Designing a minibinder against a Chitinophagaceae RES domain-containing protein

The target was a RES domain-containing protein from Chitinophagaceae: MLLYRVCRTQFANDLSGTGSRIYGGRWNSPGLAAVYTSGSKSLAVLESLTNAPPAILKNYFSILTIEIAGKFIIDEILEQNLPKNWNEFPSPNWLARLGDKWLKEGKSLLMKIPSAIIYSEDNFIINPAHADFKKVKIIFTEKLELDKRIISQF

The starting minibinder was: SKKFTQKQVVDWLEKQGDKEAADMMKESTDEEVQTVLDHVPKYMKGGKYQAPSDAGHEFTEIFKALYKFLEENQ

Here is the predicted structure of the unmutated complex.
Amino acid sequence: MLLYRVCRTQFANDLSGTGSRIYGGRWNSPGLAAVYTSGSKSLAVLESLTNAPPAILKNYFSILTIEIAGKFIIDEILEQNLPKNWNEFPSPNWLARLGDKWLKEGKSLLMKIPSAIIYSEDNFIINPAHADFKKVKIIFTEKLELDKRIISQF
Amino acid sequence: SKKFTQKQVVDWLEKQGDKEAADMMKESTDEEVQTVLDHVPKYMKGGKYQAPSDAGHEFTEIFKALYKFLEENQ
């Protein structure tokens, strides 16, 4: 299984989830580590472009290709089972409570979640505390390069 | 609204000791830096960066620094 993550180039070898543990994320509170990934490179880039303008992204970010080999458990949250405000900005606090519960229970390596940006596509959260995390490897790293037509939209 | 140059933002960030944020802004034009600054308030609530989508925590420190810049220099 291949997953993709945009991150700062200086942290391109770090899958600890330290950034989300310190600051929280949409699906975790501060104090719990989570590794946020997307099902495609294009989605990972699009997610980043909603979080920051291209001028921040253009020179200091990389795309990680993450491989998860062998057997592992994936839990899934379906959009249809979420309250209709799940994709609002700012995000509702109950999203983080759902993710925190999943992280603490530790039953699966991955949680498949709907993207708030492309609702029919999925992001994946990796639990770095899960026993199967040893199966998670960065197999390729490339510089994030944004086409000038994307940059010129700002 | 008040506009700022890349040099004003970079000099302020260096004064704060934020070398990484300063280096990021050094690679940008005055217009690109102003675009970033114009975005900052859209993502801030109660002095905290609010991530629009998953993995937004990668941007928390740069937005906090730039929000402080705006508070002190507007």
């Amino acid at each position: 299984m291949l997953l993709y993550r945009v991150c700062r180039t200086q942290f391109a070898n770090d899958l600890s989830g330290t950034g989300s543990r310190i600051y929280g994320g949409r699906w975790n509170s501060p104090g719990l580590a989570a590794v946020y990934t997307s099902g495609s490179k294009s989605l990972a880039v699009l997610e980043s472009l909603t979080n920051a303008p291209p001028a921040i992204l253009k020179n200091y970010f990389s795309i990680l290709t993450i491989e998860i080999a062998g057997k592992f458990i994936i839990d899934e949250i379906l959009e249809q089972n979420l309250p209709k405000n799940w994709n609002e900005f700012p995000s509702p606090n109950w999203l983080a409570r759902l993710g925190d519960k999943w992280l603490k229970e530790g039953k699966s390596l991955l949680m498949k979640i709907p993207s708030a940006i492309i609702y029919s596509e999925d992001n994946f959260i990796i639990n770095p505390a899960h026993a199967d995390f040893k199966k998670v490897k960065i197999i390729f790293t490339e510089k994030l390069e944004l086409d000038k037509r994307i940059i010129s939209q700002f | 609204s008040k506009k700022f140059t890349q040099k004003q933002v970079v000099d302020w960030l260096e004064k704060q000791g934020d070398k990484e944020a300063a280096d990021m802004m050094k690679e940008s034009t005055d217009e690109e830096v102003q675009t970033v600054l114009d975005h900052v308030p859209k993502y801030m609530k109660g002095g905290k960066y609010q991530a629009p989508s998953d993995a937004g925590h990668e941007f928390t420190e740069i937005f906090k620094a730039l929000y402080k810049f705006l508070e002190e220099n507007q």

Every structure and binding outcome here came from prediction, and none was measured.

The first candidate made the substitution Glu32→Met in the binder's third helix, where the glutamate formed a salt bridge with target Lys58. The predicted verdict was reduced binding. Methionine rested against target Ala55 instead, probably a poor exchange for a polar partner to the lysine. The starting design remained the reference, the design to beat.

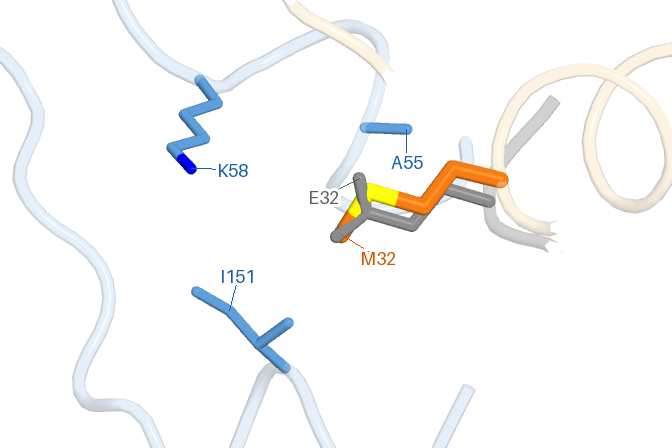
Glu32→Met near target Ala55 and Lys58, with the old side chain in gray, the new one in orange and target residues in blue. In every panel, a dashed line is a polar contact in that particular model; the discussion ignores those that don't recur across predictions.

Ser53→Trp changed a binder loop residue that hydrogen-bonded to target Glu47, Thr50 and Asn51 and touched Ile117. Given tryptophan, the binder was expected to bind worse. Of those partners only Glu47 remained, and neighboring binder Asp54 lost a backbone hydrogen bond, suggesting that the ring was too large for the site.

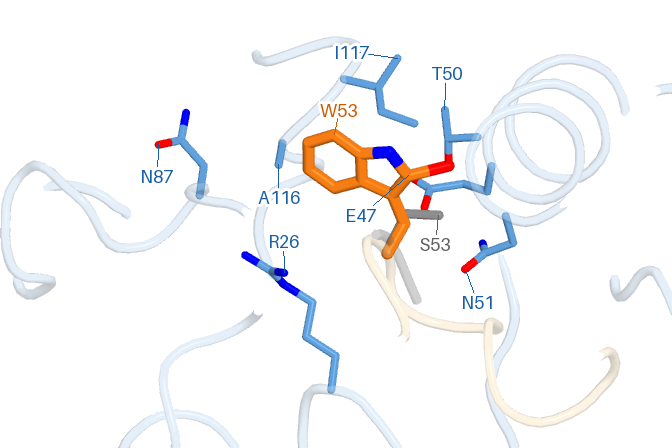
Ser53→Trp among target Glu47, Thr50, Asn51 and Ile117.

Next door, Asp54→Ser replaced a side chain that made a salt bridge with target Arg26 and hydrogen bonds with Trp27 and Asn123. This variant was predicted to bind about as tightly as the reference. Serine gave up those bonds but kept the backbone ones to target Glu47 and Asn51. Removing a negative charge close to Glu47 may have offset the loss. Aspartate stayed.

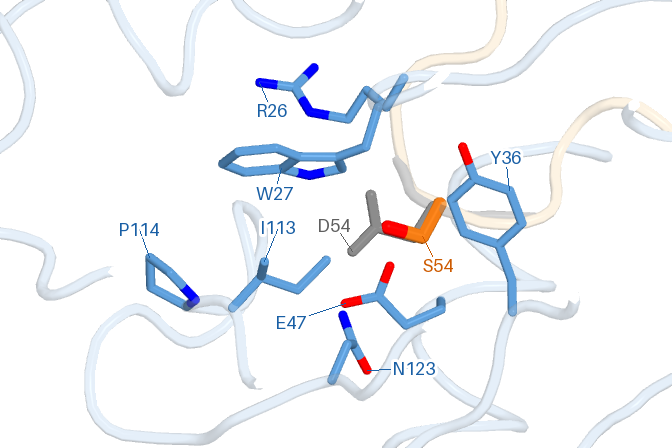
Asp54→Ser with target Arg26, Trp27, Glu47 and Asn123.

Met24→Ile altered the binder's second helix, where methionine lay against target Arg8 and Tyr60. Bearing isoleucine, the binder bound more strongly in the prediction. It kept Tyr60 and traded Arg8 for target Ile56, so a compact, branched side chain may have suited this hydrophobic patch better. This candidate became the reference.

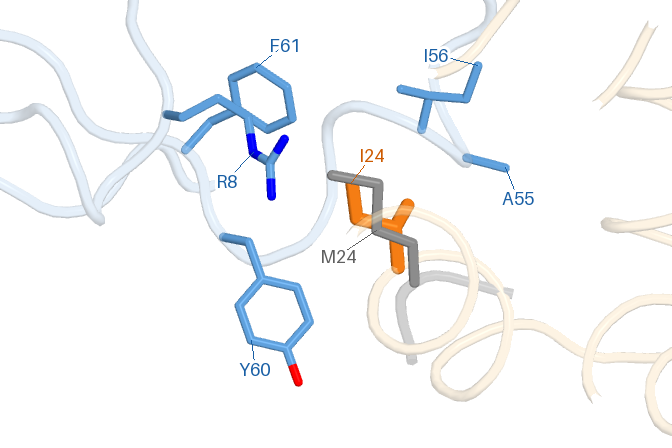
Met24→Ile beside target Arg8, Ile56 and Tyr60.

Glu32→Gln and Val36→Thr came together in the third helix, at the salt bridge to target Lys58 and a contact with target Ile56. The variant kept roughly the same predicted affinity. Glutamine hydrogen-bonded to Lys58, and threonine still met Ile56. Taken with the methionine result, this suggested that position 32 needed polarity more than charge. Neither substitution was retained.

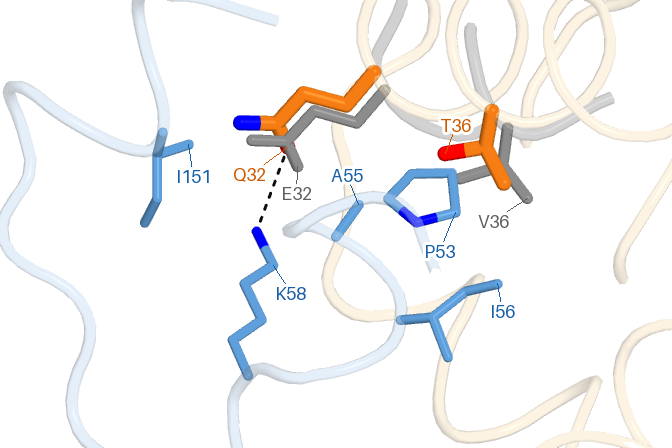
Glu32→Gln and Val36→Thr near target Pro53, Ile56 and Lys58.

Further along that helix came His39→Phe, at a residue resting on target Pro53. Relative to the reference, computed affinity was lowered. Phenylalanine still touched the proline, while binder Tyr43 lost its contact there and Asp54 lost a backbone bond to target Asn51. The larger ring may have nudged its neighbors, though the contacts gave no clear cause.

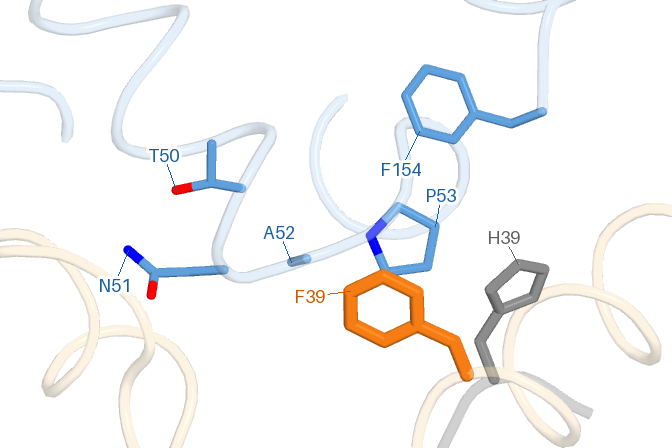
His39→Phe beside target Pro53.

Glu20→Asn shortened a second-helix residue that leaned on target Arg8, formed a salt bridge with it and hydrogen-bonded to Gln10. The modelled verdict was weaker binding. Asparagine held on to Gln10 alone, and losing all contact with the arginine was a plausible reason.

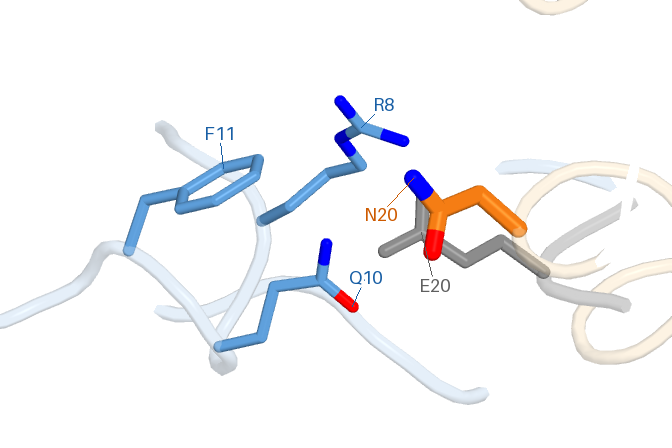
Glu20→Asn with target Arg8 and Gln10.

Ser53→Ala removed the binder hydroxyl that sat among target Glu47, Thr50 and Asn51. With alanine there, the binder was expected to bind better. The methyl group nestled against target Glu47, Thr50 and Ile117, and the backbone bond to Asn51 survived. Binder His57 and Glu58 also gained hydrogen bonds to target Arg5 and Arg8, respectively. A snug fit apparently mattered more than serine's hydrogen bonds, and Ala53 joined Ile24 in the reference.

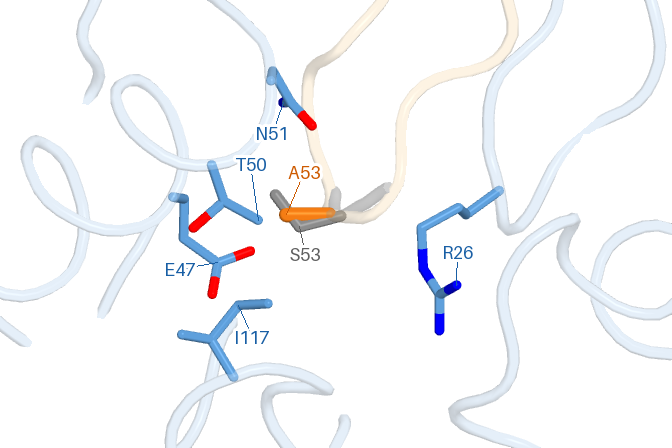
Ser53→Ala among target Glu47, Thr50, Asn51 and Ile117.

Thr60→Ala trimmed a residue in the binder's fourth helix that touched target Tyr23. Predicted binding was about as tight as the reference's. Alanine still reached the ring, so the rest of the threonine seemed to add little. The reference was unchanged.

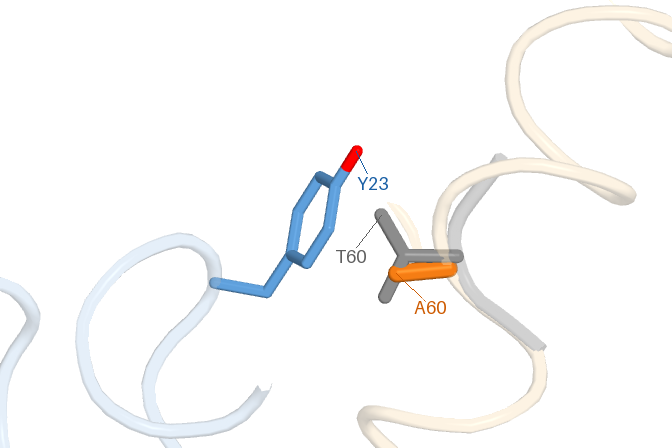
Thr60→Ala against target Tyr23.

Tyr49→Leu replaced a binder loop residue that hydrogen-bonded to the backbone of target Asn51. Bearing leucine, the binder was predicted to bind far less strongly. Leucine made no lasting contact with the target, and binder Tyr43 and Lys45 slipped off target Pro53 and Pro90. The tyrosine's bond may have anchored this whole stretch.

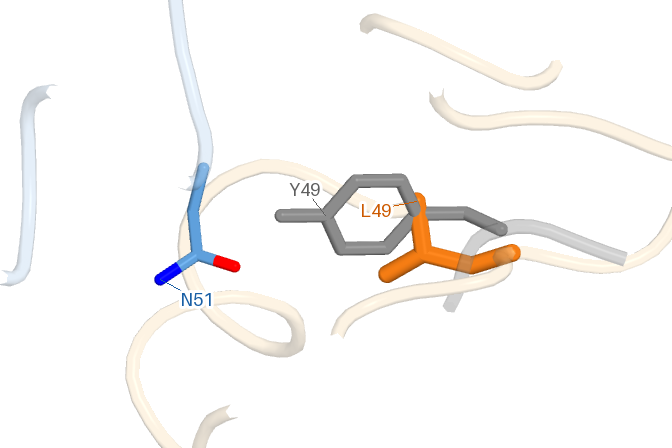
Tyr49→Leu near target Asn51.

Another candidate paired Glu27→Asp with His57→Glu. In the second helix, Glu27 touched target Asn59 and Tyr60 and made a backbone bond to Lys58. In the fourth, His57 hydrogen-bonded to target Arg5 and lay against Gly19, Ser20 and Tyr23. The variant gained predicted affinity. Asp27 added hydrogen bonds to Asn59 and Tyr60, while Glu57 formed a salt bridge with Arg5. Either could have helped, and both were carried into the new reference.

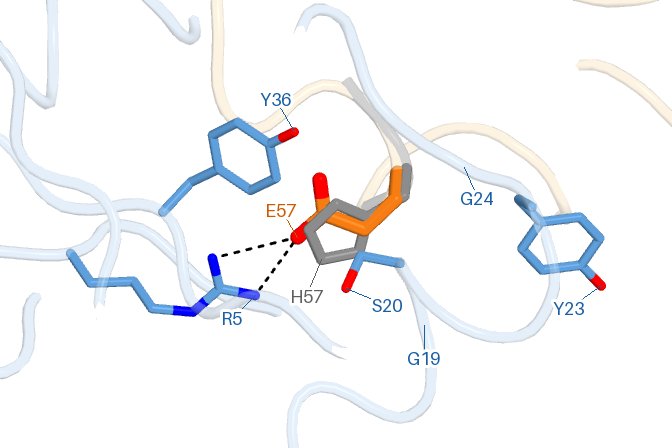
His57→Glu with target Arg5, Gly19, Ser20 and Tyr23.

Tyr49→Trp put a larger aromatic at the binder position bonded to the backbone of target Asn51. Computed affinity fell far below the reference's. Like leucine, tryptophan found no stable partner, and the same two proline contacts disappeared. An aromatic ring was evidently not enough, which pointed to tyrosine's precisely placed hydroxyl.

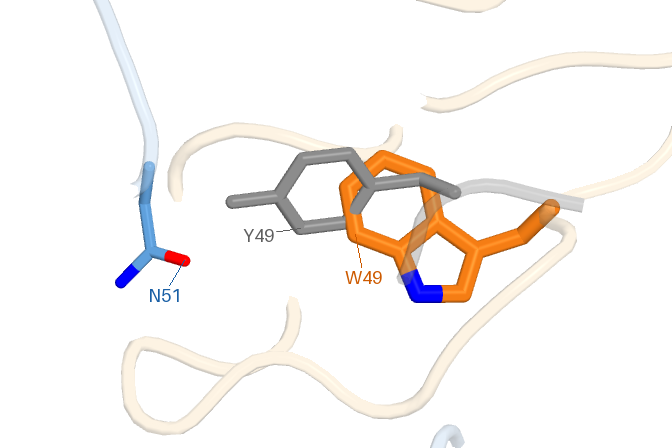
Tyr49→Trp near target Asn51.

Ala51→Thr enlarged a binder loop residue that only grazed target Arg26, Asn51 and Phe89. The predicted verdict was reduced binding. Threonine pressed against target Gly25 and Arg26, but binder Lys45 lost target Pro90. The added bulk may have shifted the loop.

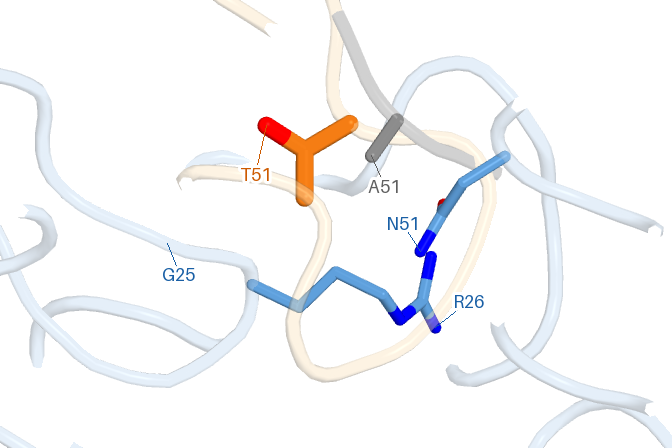
Ala51→Thr beside target Gly25, Arg26 and Asn51.

Glu58→Asp shortened a fourth-helix residue that formed salt bridges with target Arg5 and Arg8 and touched Cys7. Given aspartate, the binder was expected to bind worse. The Arg5 bridge and a bond to the Arg8 backbone remained, but the Arg8 bridge and Cys7 contact vanished. Spanning both arginines probably took glutamate's extra carbon.

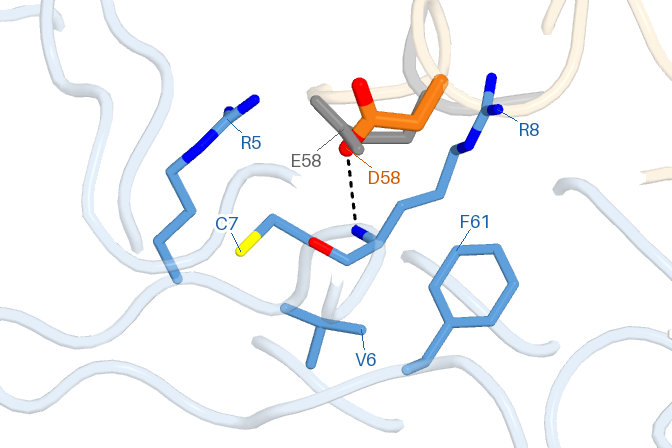
Glu58→Asp with target Arg5, Cys7 and Arg8.

Phe63→Glu introduced a charge where the binder's fourth helix covered target Ala52 and Ile56. This variant was predicted to bind far less tightly than the reference. It could not be placed reliably on the target, so its contacts were unknown. Burying a carboxylate against a hydrophobic surface would likely have been costly.

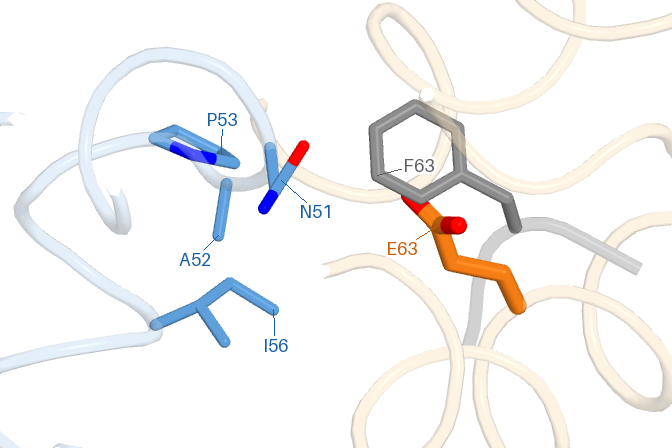
Phe63→Glu near target Ala52 and Ile56.

Ala51→Leu returned to the binder alanine that skimmed target Arg26, Asn51 and Phe89. Bearing leucine, the binder bound much less strongly in the model. Leucine merely brushed the target, while binder Pro52 lost target Thr50 and Tyr43 lost Pro53. As with threonine, the loop seemed unable to take extra bulk without moving.

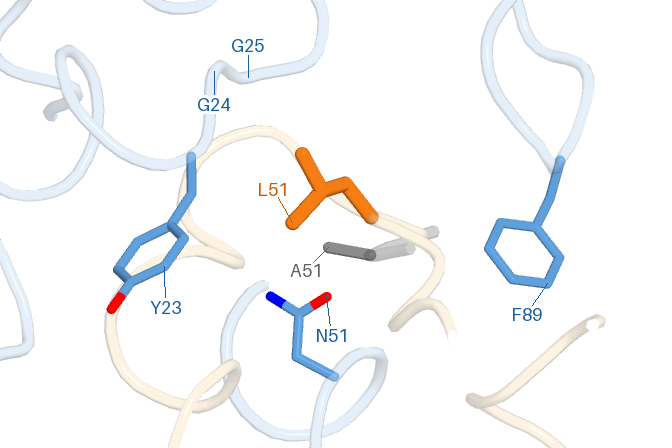
Ala51→Leu near target Tyr23, Gly24, Gly25, Asn51 and Phe89.

Ala53→Val added two methyl groups to the binder residue tucked against target Glu47, Thr50 and Ile117. The variant lost predicted affinity. Valine kept the same partners, so the contacts did little to explain this, although crowding would fit the tryptophan result.

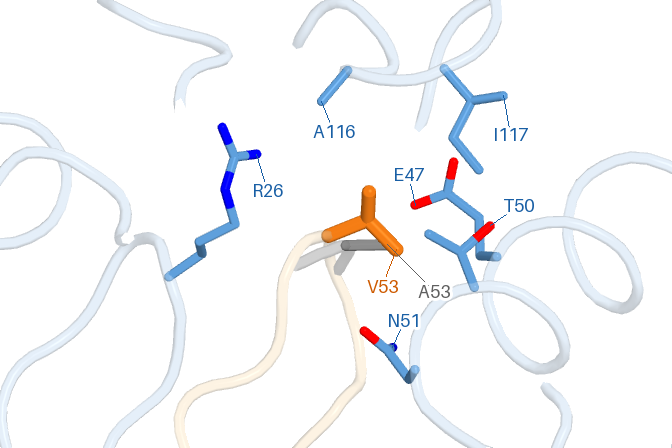
Ala53→Val among target Glu47, Thr50 and Ile117.

Glu57→Ser and Thr60→Gly together changed the binder's salt bridge to target Arg5 and a contact with Tyr23. Relative to the reference, predicted affinity was sharply lowered. Serine touched target Gly19 and Tyr23 but lost Arg5, and glycine hardly reached Tyr23. The missing charge, glycine's tendency to loosen a helix, or both could have been responsible.

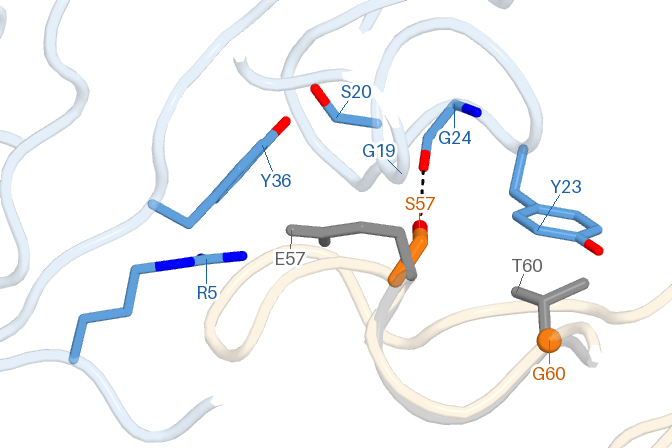
Glu57→Ser and Thr60→Gly with target Arg5, Gly19 and Tyr23.

Glu20→Val and Ile24→Val changed the binder residues that engaged target Arg8 and Gln10, and Ile56 and Tyr60, respectively. The predicted verdict was essentially unchanged binding. Val20 made no polar bonds but, unlike asparagine, still lay against Arg8, hinting that this contact mattered more than the salt bridge. Val24 only skimmed its patch, so contact with Ile56 may not fully explain isoleucine's earlier gain. The pair was not kept.

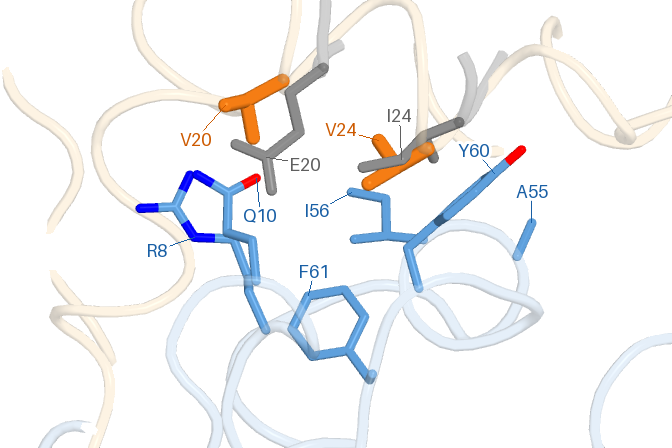
Glu20→Val and Ile24→Val near target Arg8, Gln10, Ile56 and Tyr60.

The best design overall carried Met24→Ile, Glu27→Asp, Ser53→Ala and His57→Glu. It had a confidently modelled interface and was predicted to bind far better than the starting design.

Its sequence was: SKKFTQKQVVDWLEKQGDKEAADIMKDSTDEEVQTVLDHVPKYMKGGKYQAPADAGEEFTEIFKALYKFLEENQ

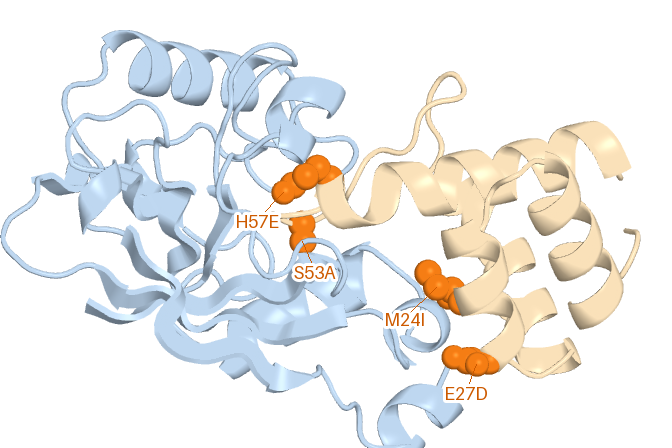
The whole final complex, with the target in pale blue, the binder in pale orange and the side chains that differ from the start as orange spheres.

Against this target, the predictions favor a closely fitted binder loop along target Glu47, Thr50 and Asn51. That means tyrosine at binder position 49 to bond with the Asn51 backbone, and alanine at 51 and 53, where every larger residue tried did worse. Position 54 can be aspartate or serine.

They also favor hydrophobic cover for target Ala52 and Ile56, supplied by binder Phe63 and its untested neighbors Phe59 and Ile62, with a branched residue at 24 near target Tyr60. Target Arg5 and Arg8 are best met by a full-length glutamate at binder 58 and a residue at 20 that stays against Arg8. Binder Glu57 and Asp27 are supported only as a pair. Target Lys58 appears to want a polar partner at binder 32, and histidine is preferred to phenylalanine at 39.

The predictions argue most strongly against replacing binder Tyr49, putting leucine at 51, placing a negative charge at 63, or combining serine at 57 with glycine at 60.